Client: The target is cytidine deaminase: MTESDRKTPIDALFDAAGSVRERAHAPYSRFRVGAAVIDETGALHTGCNVENAAYPEGICAEAAAIAAMVASGGRRIRAIAVIGSGAAMTTPCGGCRQRIREFADADTRIHLHDPATDSRHSLSLEELLPLAFGPANLKDEIR

My starting antibody Fv is: VH: EVQLQESGTELVKPGASVKISCKASGYTDPDDAMHWVKQRPEQGLEWIGYIRPANGIKKYNEKFKVKATLTADQSSSTAYMQLNSLTSEDSAVYFCKRDDSRSRYKDYWGQGTTLTVSS VL: DIELTQSPSSLSASLGGKVTITCKASQDIGSIDGWYQHKPGKGPRLLIHYTSKLVPGIPSRFRGSGSGRDYSFSISNLEGGDIATYYCLQVFLVPTFGGGTKLEIK

This is the structural model for those sequences.
């Protein structure tokens, strides 16, 4: 066990997402998702999906991680990783892409894991949610 | 406009402690982190840690967690860094830096506080 | 901790010229969080954030690019006011700065 065996920062992000995923409340789908966010100061926040018997009332992992970030005073998403429990690469749902946008820019990196190839992917928010409505759409129209 | 004003230059003896202040003027969001950065010639810039004044949440670089203590007074918009058990290695310029949650593109820096530790 | 290896440590260039500074991370960081200009007696000034995004009010002759571990910063049409030391910054978990590049203009 040498210094060269230390986990990378991106490893730490995926490990945190994977760990919190195991705590998910997903009795209806049995599909667990974890998310980990690095905020503008470098601090780490996590969340997992929380299903509801009234299916529309579920909370995705990304929303939970963002809520944890904001509750701790974090204001921007530096990076986010999302890990699911299925055989296919899990990506944020459309609603959670918009939730990420509130605290992120078009270039913000979304880190995903493809279990079929055991590979990691880095995508921009713009690739996942092109031409997104964001805070700038509201600021200059009031003036 | 936000401006950060640090306390003035300090000359102190080895083994003493010093408390450096950083006062924000203008509108600031108390949830925004106030960071501290050490600058020495030849060593560049080192991040010391941050504090969020609104809730007191803080994080330290491991190198400084014994050396530095960060506090804040939200009512006066002032952050403080206390440096303990001073040695000549602590002689440096110390900056405060504040994030700006209203503008994702801005941060603000103090003018720097020069600390000289001499026998 | 992530090391940022900034090159060169110093350089000299002519008015109106162009310089390029590189910042190589010891690990993949996804983006460089800032490029700063620092002049004696003042606090550093943020020029570019998130690899390539120009801070409002900063001239477009300042540019940034890169991905993964490899990041670049350039200044075109050099002016006397560009004499400064430049730093890169990343904030992934533990913030770290590059070693700095001192720019002189003849």
């Amino acid at each position: 066990m040498t210094e060269s065996d230390r986990k990378t920062p991106i490893d730490a992000l995926f490990d945190a997402a994977g760990s919190v995923r195991e705590r998910a409340h997903a009795p209806y789908s049995r599909f667990r998702v974890g998310a980990a966010v690095i905020d503008e100061t470098g601090a780490l926040h996590t969340g997992c999906n929380v299903e509801n018997a009234a299916y529309p009332e579920g909370i995705c992992a990304e929303a939970a991680a963002i809520a944890a970030m904001v509750a701790s005073g974090g204001r921007r998403i530096r990076a986010i990783a999302v890990i699911g429990s299925g055989a296919a690469m899990t990506t944020p749902c459309g609603g959670c892409r918009q939730r990420i946008r509130e605290f992120a820019d078009a270039d913000t990196r979304i880190h995903l894991h493809d279990p079929a190839t055991d590979s990691r992917h880095s995508l921009s928010l713009e690739e996942l949610l092109p031409l997104a409505f964001g805070p700038a759409n509201l600021k200059d129209e009031i003036r | 406009e936000v401006q950060l004003q640090e306390s003035g230059t300090e000359l102190v003896k080895p083994g003493a402690s010093v408390k450096i202040s950083c006062k924000a003027s203008g509108y600031t969001d108390p949830d925004d982190a106030m960071h501290w950065v050490k600058q020495r010639p030849e060593q560049g810039l080192e991040w010391i840690g941050y504090i969020r004044p609104a809730n007191g949440i803080k994080k330290y670089n491991e190198k400084f967690k014994v050396k530095a203590t960060l506090t804040a007074d939200q009512s006066s918009s002032t952050a403080y860094m206390q440096l303990n058990s001073l040695t000549s290695e602590d002689s440096a310029v110390y900056f405060c830096k504040r994030d700006d949650s209203r503008s994702r593109y801005k941060d603000y820096w103090g003018q720097g506080t020069t600390l000289t530790v001499s026998s | 901790d992530i090391e940022l290896t900034q090159s060169p440590s110093s350089l000299s260039a002519s008015l109106g010229g162009k310089v390029t500074i590189t910042c190589k991370a010891s690990q993949d960081i996804g983006s460089i969080d800032g490029w700063y200009q620092h002049k004696p007696g003042k606090g550093p000034r943020l020029l570019i954030h998130y690899t390539s995004k120009l801070v409002p009010g900063i001239p477009s002759r300042f540019r940034g690019s890169g991905s993964g571990r490899d990041y670049s910063f350039s200044i075109s049409n050099l002016e006397g006011g560009d004499i400064a030391t430049y730093y890169c910054l990343q904030v992934f978990l533990v913030p770290t700065f590059g070693g700095g590049t001192k720019l002189e203009i003849k």

How does it sit?

Consultant: Every structure and binding effect here is predicted by a model, with nothing measured in a laboratory. Numbering is sequential along each chain.

Heavy-chain Arg52 forms salt bridges with target Asp39 and Glu40, while heavy-chain Asp29 and Asp31 pair with target Arg75. Light-chain Asp33 pairs with target Arg78, and light-chain Phe92 and Leu93 cover a hydrophobic patch around target Pro9 and Ile38.

Client: What happens with heavy-chain I57L and D99H plus light-chain D28M?

Consultant: The variant scores about level with the start, which remains the working design. Heavy-chain Leu57 rests on target Ser72 as isoleucine did. Heavy-chain His99 removes a negative charge beside target Glu40, but light-chain Met28 loosens contact with target Ile10. These effects may cancel.

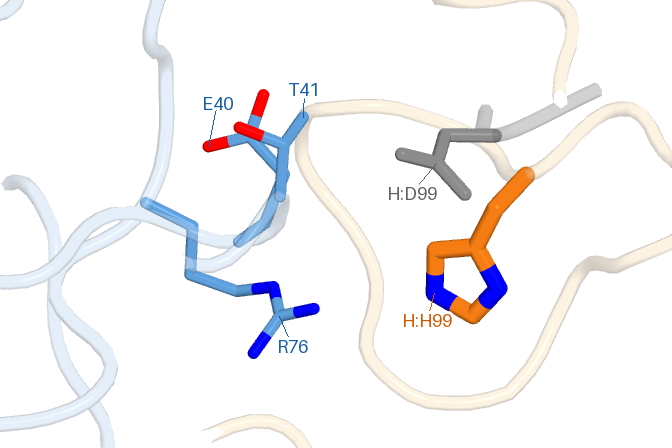
Heavy-chain D99H, with the old side chain gray, the new one orange, and target Glu40, Thr41 and Arg76 blue. Dashes in these pictures mark polar contacts in a single prediction; only those that persist from model to model count as bonds in the text.

Client: And light-chain P95S?

Consultant: The predicted effect is positive, so it joins the working design. The proline only grazes target Thr41, and serine has no stable contact. Elsewhere, heavy-chain Asp31 reaches target Gly73, and heavy-chain Asn55 hydrogen-bonds to the backbone of target Ser72. The benefit may be indirect, through a shift in how the antibody sits.

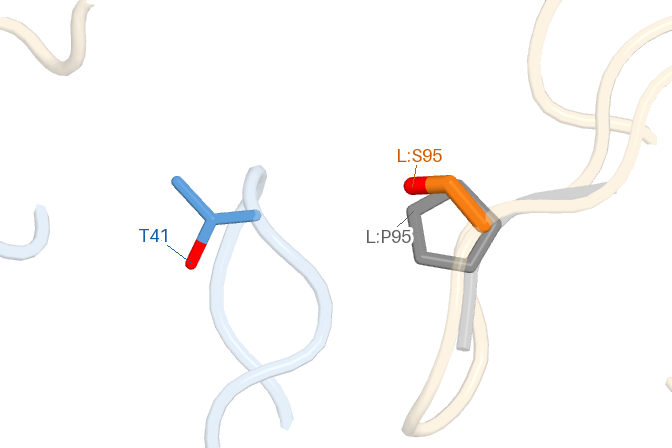
Light-chain P95S with target Thr41.

Client: What about light-chain D28L?

Consultant: It is expected to hurt and is dropped. Aspartate lies against target Ile10, whereas leucine only brushes Thr8, Pro9 and Ile10. A greasier side chain apparently doesn't guarantee a closer fit.

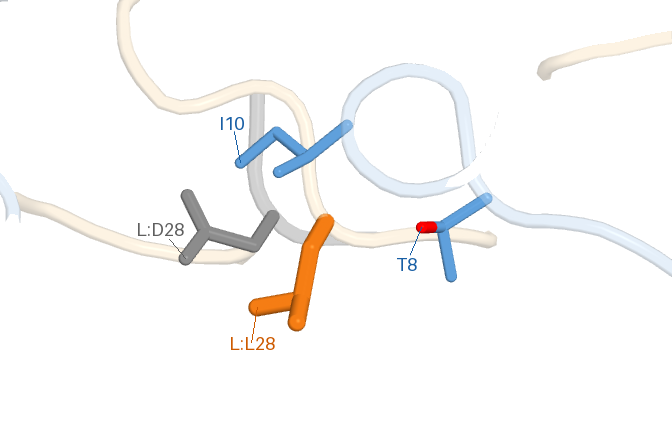
Light-chain D28L with target Thr8 and Ile10.

Client: How does heavy-chain D99Q with light-chain G30D fare?

Consultant: It scores far above the working design, and both substitutions stay. Heavy-chain Gln99 replaces likely repulsion from target Glu40 with packing and a hydrogen bond to its backbone. Where glycine offers little, light-chain Asp30 forms a salt bridge with target Arg78, meets Arg109 and hydrogen-bonds to His111. Both look useful, but their contributions can't be separated.

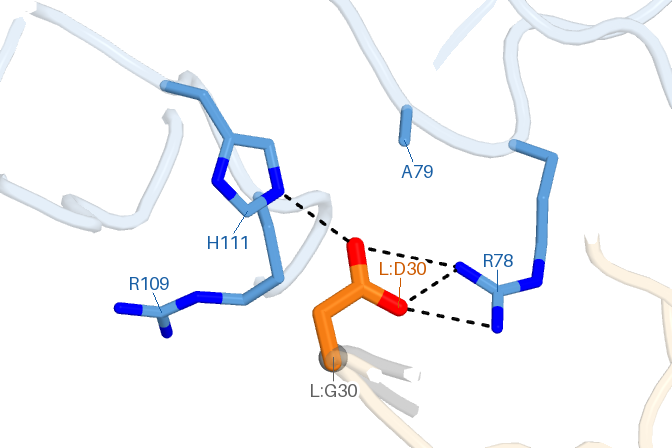
Light-chain G30D with target Arg78, Arg109 and His111.

Client: What of heavy-chain R104P with light-chain S31L?

Consultant: The pair is expected to help and is carried forward. Heavy-chain Arg104 pairs with target Asp105 and Asp107 but sits near the similarly charged Arg76. Proline gives up those bridges and keeps the Arg76 packing without the repulsion. Light-chain Leu31 retains a backbone hydrogen bond to target Arg78 and adds packing against it. Meanwhile, light-chain Lys53 gains a bridge to target Asp105, perhaps compensating, though light-chain Asp30 loses its bridge to target Arg78.

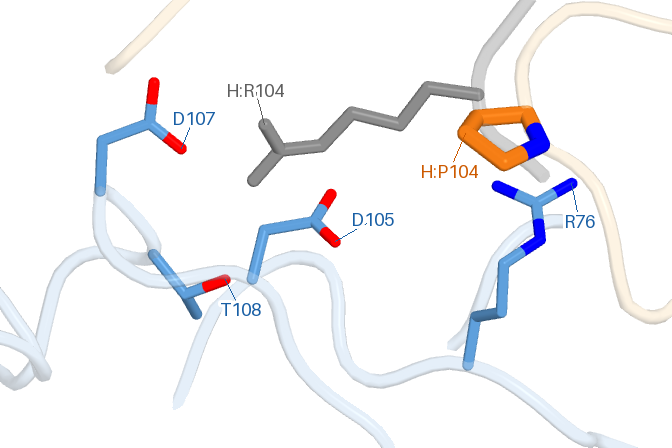
Heavy-chain R104P with target Arg76, Asp105 and Asp107.

Client: And heavy-chain S103R with light-chain V91N?

Consultant: The predicted effect is neutral, so neither is adopted. Light-chain Asn91 turns valine's faint contacts into hydrogen bonds with target Arg78 and the Glu40 backbone. Heavy-chain Arg103 finds no lasting partner, however, and heavy-chain Asp100 and Ser101 lose backbone hydrogen bonds to target Arg76, possibly offsetting the gain.

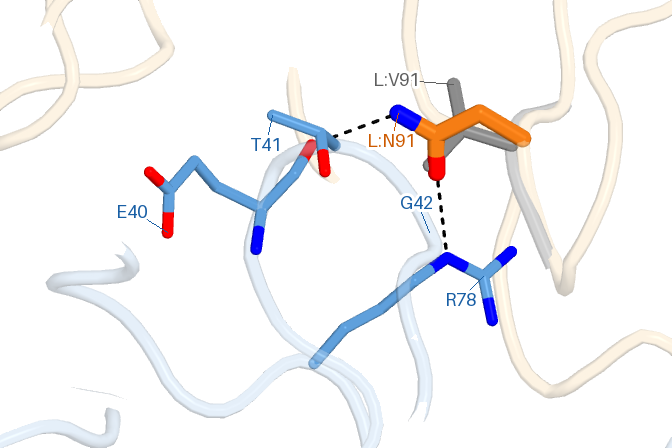
Light-chain V91N with target Glu40 and Arg78.

Client: What do light-chain I29M, D33E and L93N do?

Consultant: Their predicted effect is strongly negative, and they are discarded. Light-chain Glu33 preserves the salt bridge to target Arg78, but the backbone hydrogen bond from light-chain position 29 to that arginine disappears. Light-chain Asn93 loses leucine's packing on target Pro9 and Ile38 and its backbone bond with Gly42. Those losses are plausible causes, though none is isolated.

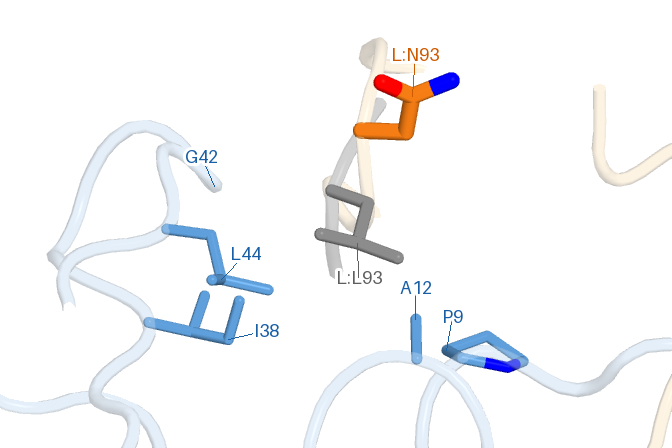
Light-chain L93N with target Pro9, Ile38 and Gly42.

Client: How about heavy-chain R52L and P104D?

Consultant: This variant scores far below the working design and is set aside. Leucine cannot replace arginine's salt bridges to target Asp39 and Glu40 or its hydrogen bond to the Gly73 backbone. Aspartate trades proline's packing on target Arg76 for a negative charge near target Asp105. Both seem to spoil the charge match.

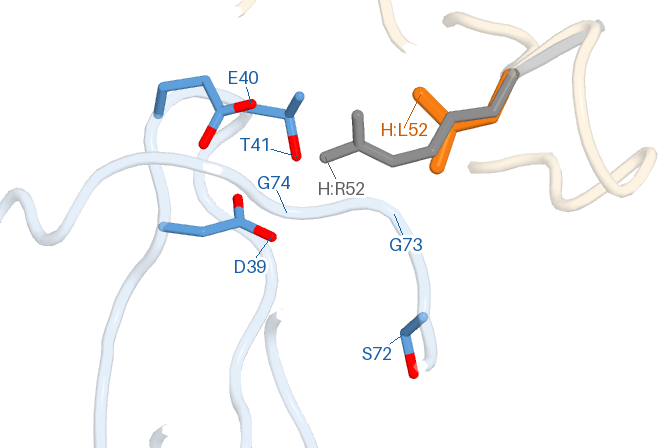
Heavy-chain R52L with target Asp39, Glu40 and Gly73.

Client: And heavy-chain R102Y with light-chain Q27S and L31W?

Consultant: Together they are expected to hurt, so none stays. Light-chain Trp31 spreads over target Pro9, Arg78 and Ala79 but lacks leucine's backbone bond to Arg78. Light-chain Ser27 gives up packing on target Thr8 and Pro9. Heavy-chain Tyr102 sheds both repulsion and packing at target Arg75, and neighboring loop contacts with target Arg76 vanish. Tryptophan's bulk may be displacing the antibody.

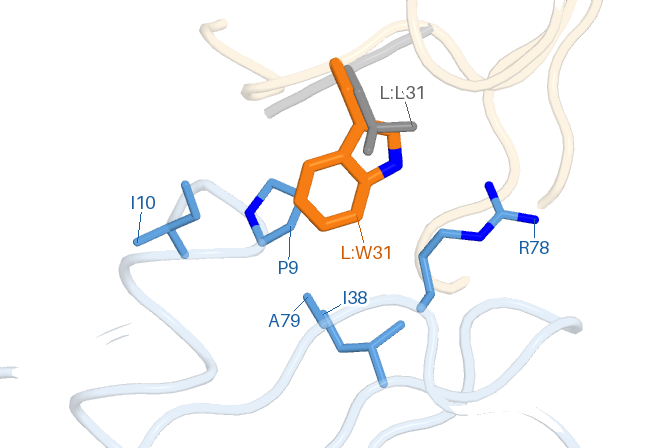
Light-chain L31W, with the old binder overlaid on the new pose, beside target Pro9, Arg78 and Ala79.

Client: What about heavy-chain I57Y with light-chain Q27Y and V91D?

Consultant: The predicted effect is negative, leaving the working design unchanged. Heavy-chain Tyr57 loses isoleucine's contact with target Ser72, and light-chain Tyr27 keeps target Thr8 but loses Pro9. Light-chain Asp91 only skims target Arg78, so its charge may go unrewarded.

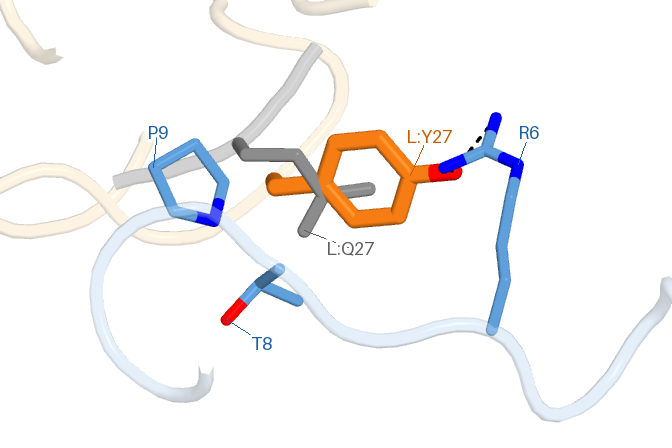
Light-chain Q27Y with target Arg6, Thr8 and Pro9.

Client: And light-chain L93S alone?

Consultant: It scores below the working design and is not kept. Serine loses leucine's packing on target Pro9 and Ile38, along with the backbone bond to Gly42. This suggests that a larger nonpolar side chain both covers the patch and holds the loop's backbone in place.

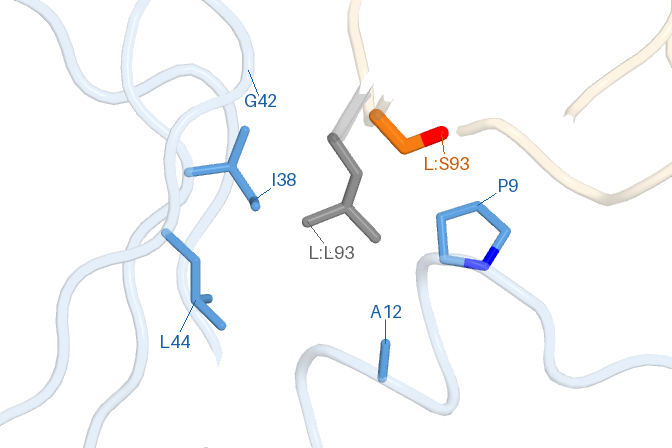
Light-chain L93S with target Pro9, Ile38 and Gly42.

Client: What follows from heavy-chain Q99D and K106I with light-chain D30G?

Consultant: They are expected to hurt greatly and are rejected. Heavy-chain Asp99 again puts a negative charge beside target Glu40, while light-chain Gly30 loses the hydrogen bond to target His111 and most contact with Arg109. Heavy-chain position 106 has no consistent target contact either way. This supports the value of the glutamine and aspartate together, without ranking them.

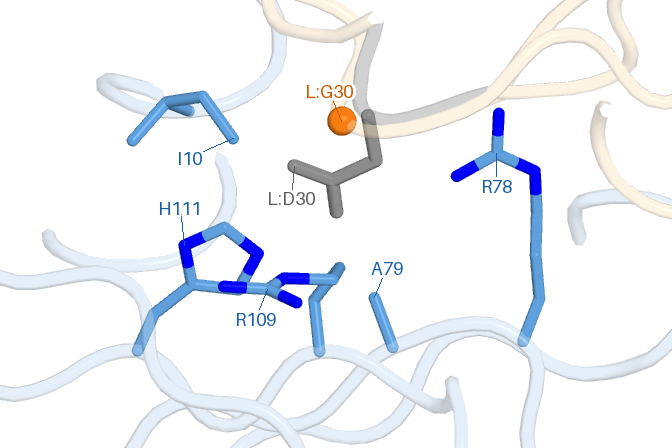
Light-chain D30G with target Arg78, Arg109 and His111.

Client: How does heavy-chain D100N with light-chain S52N and V91N fare?

Consultant: It scores above the working design and replaces it. Light-chain Asn91 again hydrogen-bonds to target Arg78 and the Glu40 backbone, and light-chain Asn52 just reaches target Asp107. Heavy-chain positions 100 and 101 lose their backbone bonds to target Arg76. Since V91N is neutral alongside heavy-chain S103R, the accompanying substitutions seem to matter, but the contacts don't clearly show why.

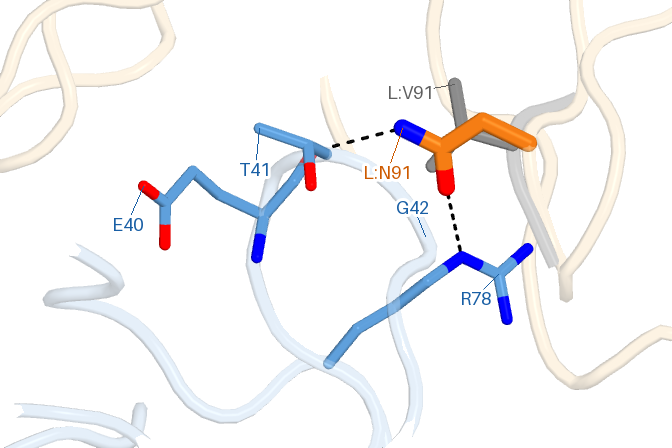
Light-chain V91N with target Glu40, Thr41, Gly42 and Arg78.

Client: And heavy-chain Q99L with light-chain K53P and L93Y?

Consultant: The predicted effect is negative, so they are left out. Light-chain Tyr93 keeps leucine's contacts and adds hydrogen bonds to the backbones of target Pro9 and Leu13. However, heavy-chain Leu99 loses the hydrogen bond to target Glu40, light-chain Pro53 loses lysine's salt bridge, now with target Asp107, and light-chain Asn91 loses its hydrogen bonds. The tyrosine itself may be harmless.

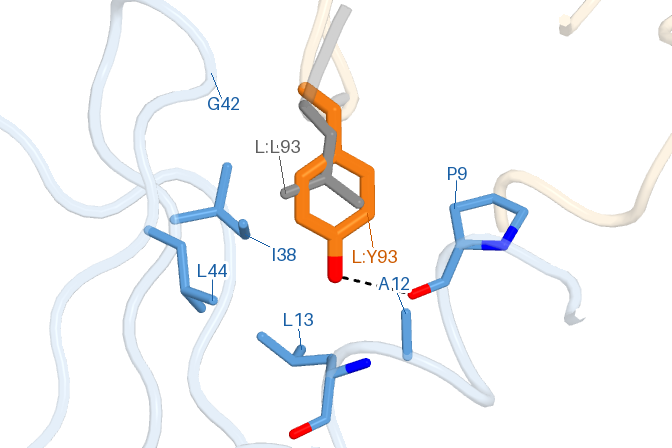
Light-chain L93Y with target Pro9, Ala12, Leu13 and Ile38.

Client: Which design comes out best?

Consultant: The one carrying heavy-chain D99Q, D100N and R104P with light-chain G30D, S31L, S52N, V91N and P95S. It scores far above the start, with a confidently predicted interface: VH: EVQLQESGTELVKPGASVKISCKASGYTDPDDAMHWVKQRPEQGLEWIGYIRPANGIKKYNEKFKVKATLTADQSSSTAYMQLNSLTSEDSAVYFCKRQNSRSPYKDYWGQGTTLTVSS VL: DIELTQSPSSLSASLGGKVTITCKASQDIDLIDGWYQHKPGKGPRLLIHYTNKLVPGIPSRFRGSGSGRDYSFSISNLEGGDIATYYCLQNFLVSTFGGGTKLEIK

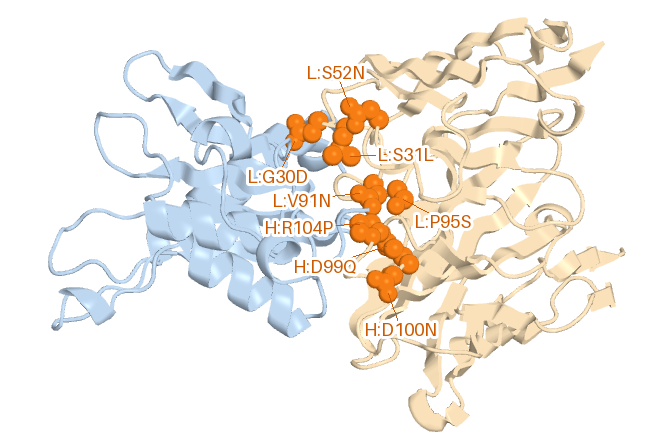
The final complex, with the target pale blue, the binder pale orange and side chains that differ from the start as orange spheres.

Client: What does this target want from a binder?

Consultant: At target Asp39 and Glu40, the predictions favor a positive heavy-chain Arg52, supported by neutral hydrogen-bonding amides at heavy-chain 99 and probably light-chain 91. Around target Arg78, Arg109 and His111, they favor acidic light-chain residues at 30 and 33, with leucine at 31. The target's Pro9 and Ile38 patch suits hydrophobic light-chain Phe92 and Leu93. Uncharged proline fits at heavy-chain 104, and serine at light-chain 95 seems to help indirectly.

They disfavor acids at heavy-chain 99 and 104, small polar residues at light-chain 93, leucine at light-chain 28, and added bulk that costs existing hydrogen bonds. Most of these preferences come from combined substitutions, so they are less certain than those at light-chain 28, 93 and 95.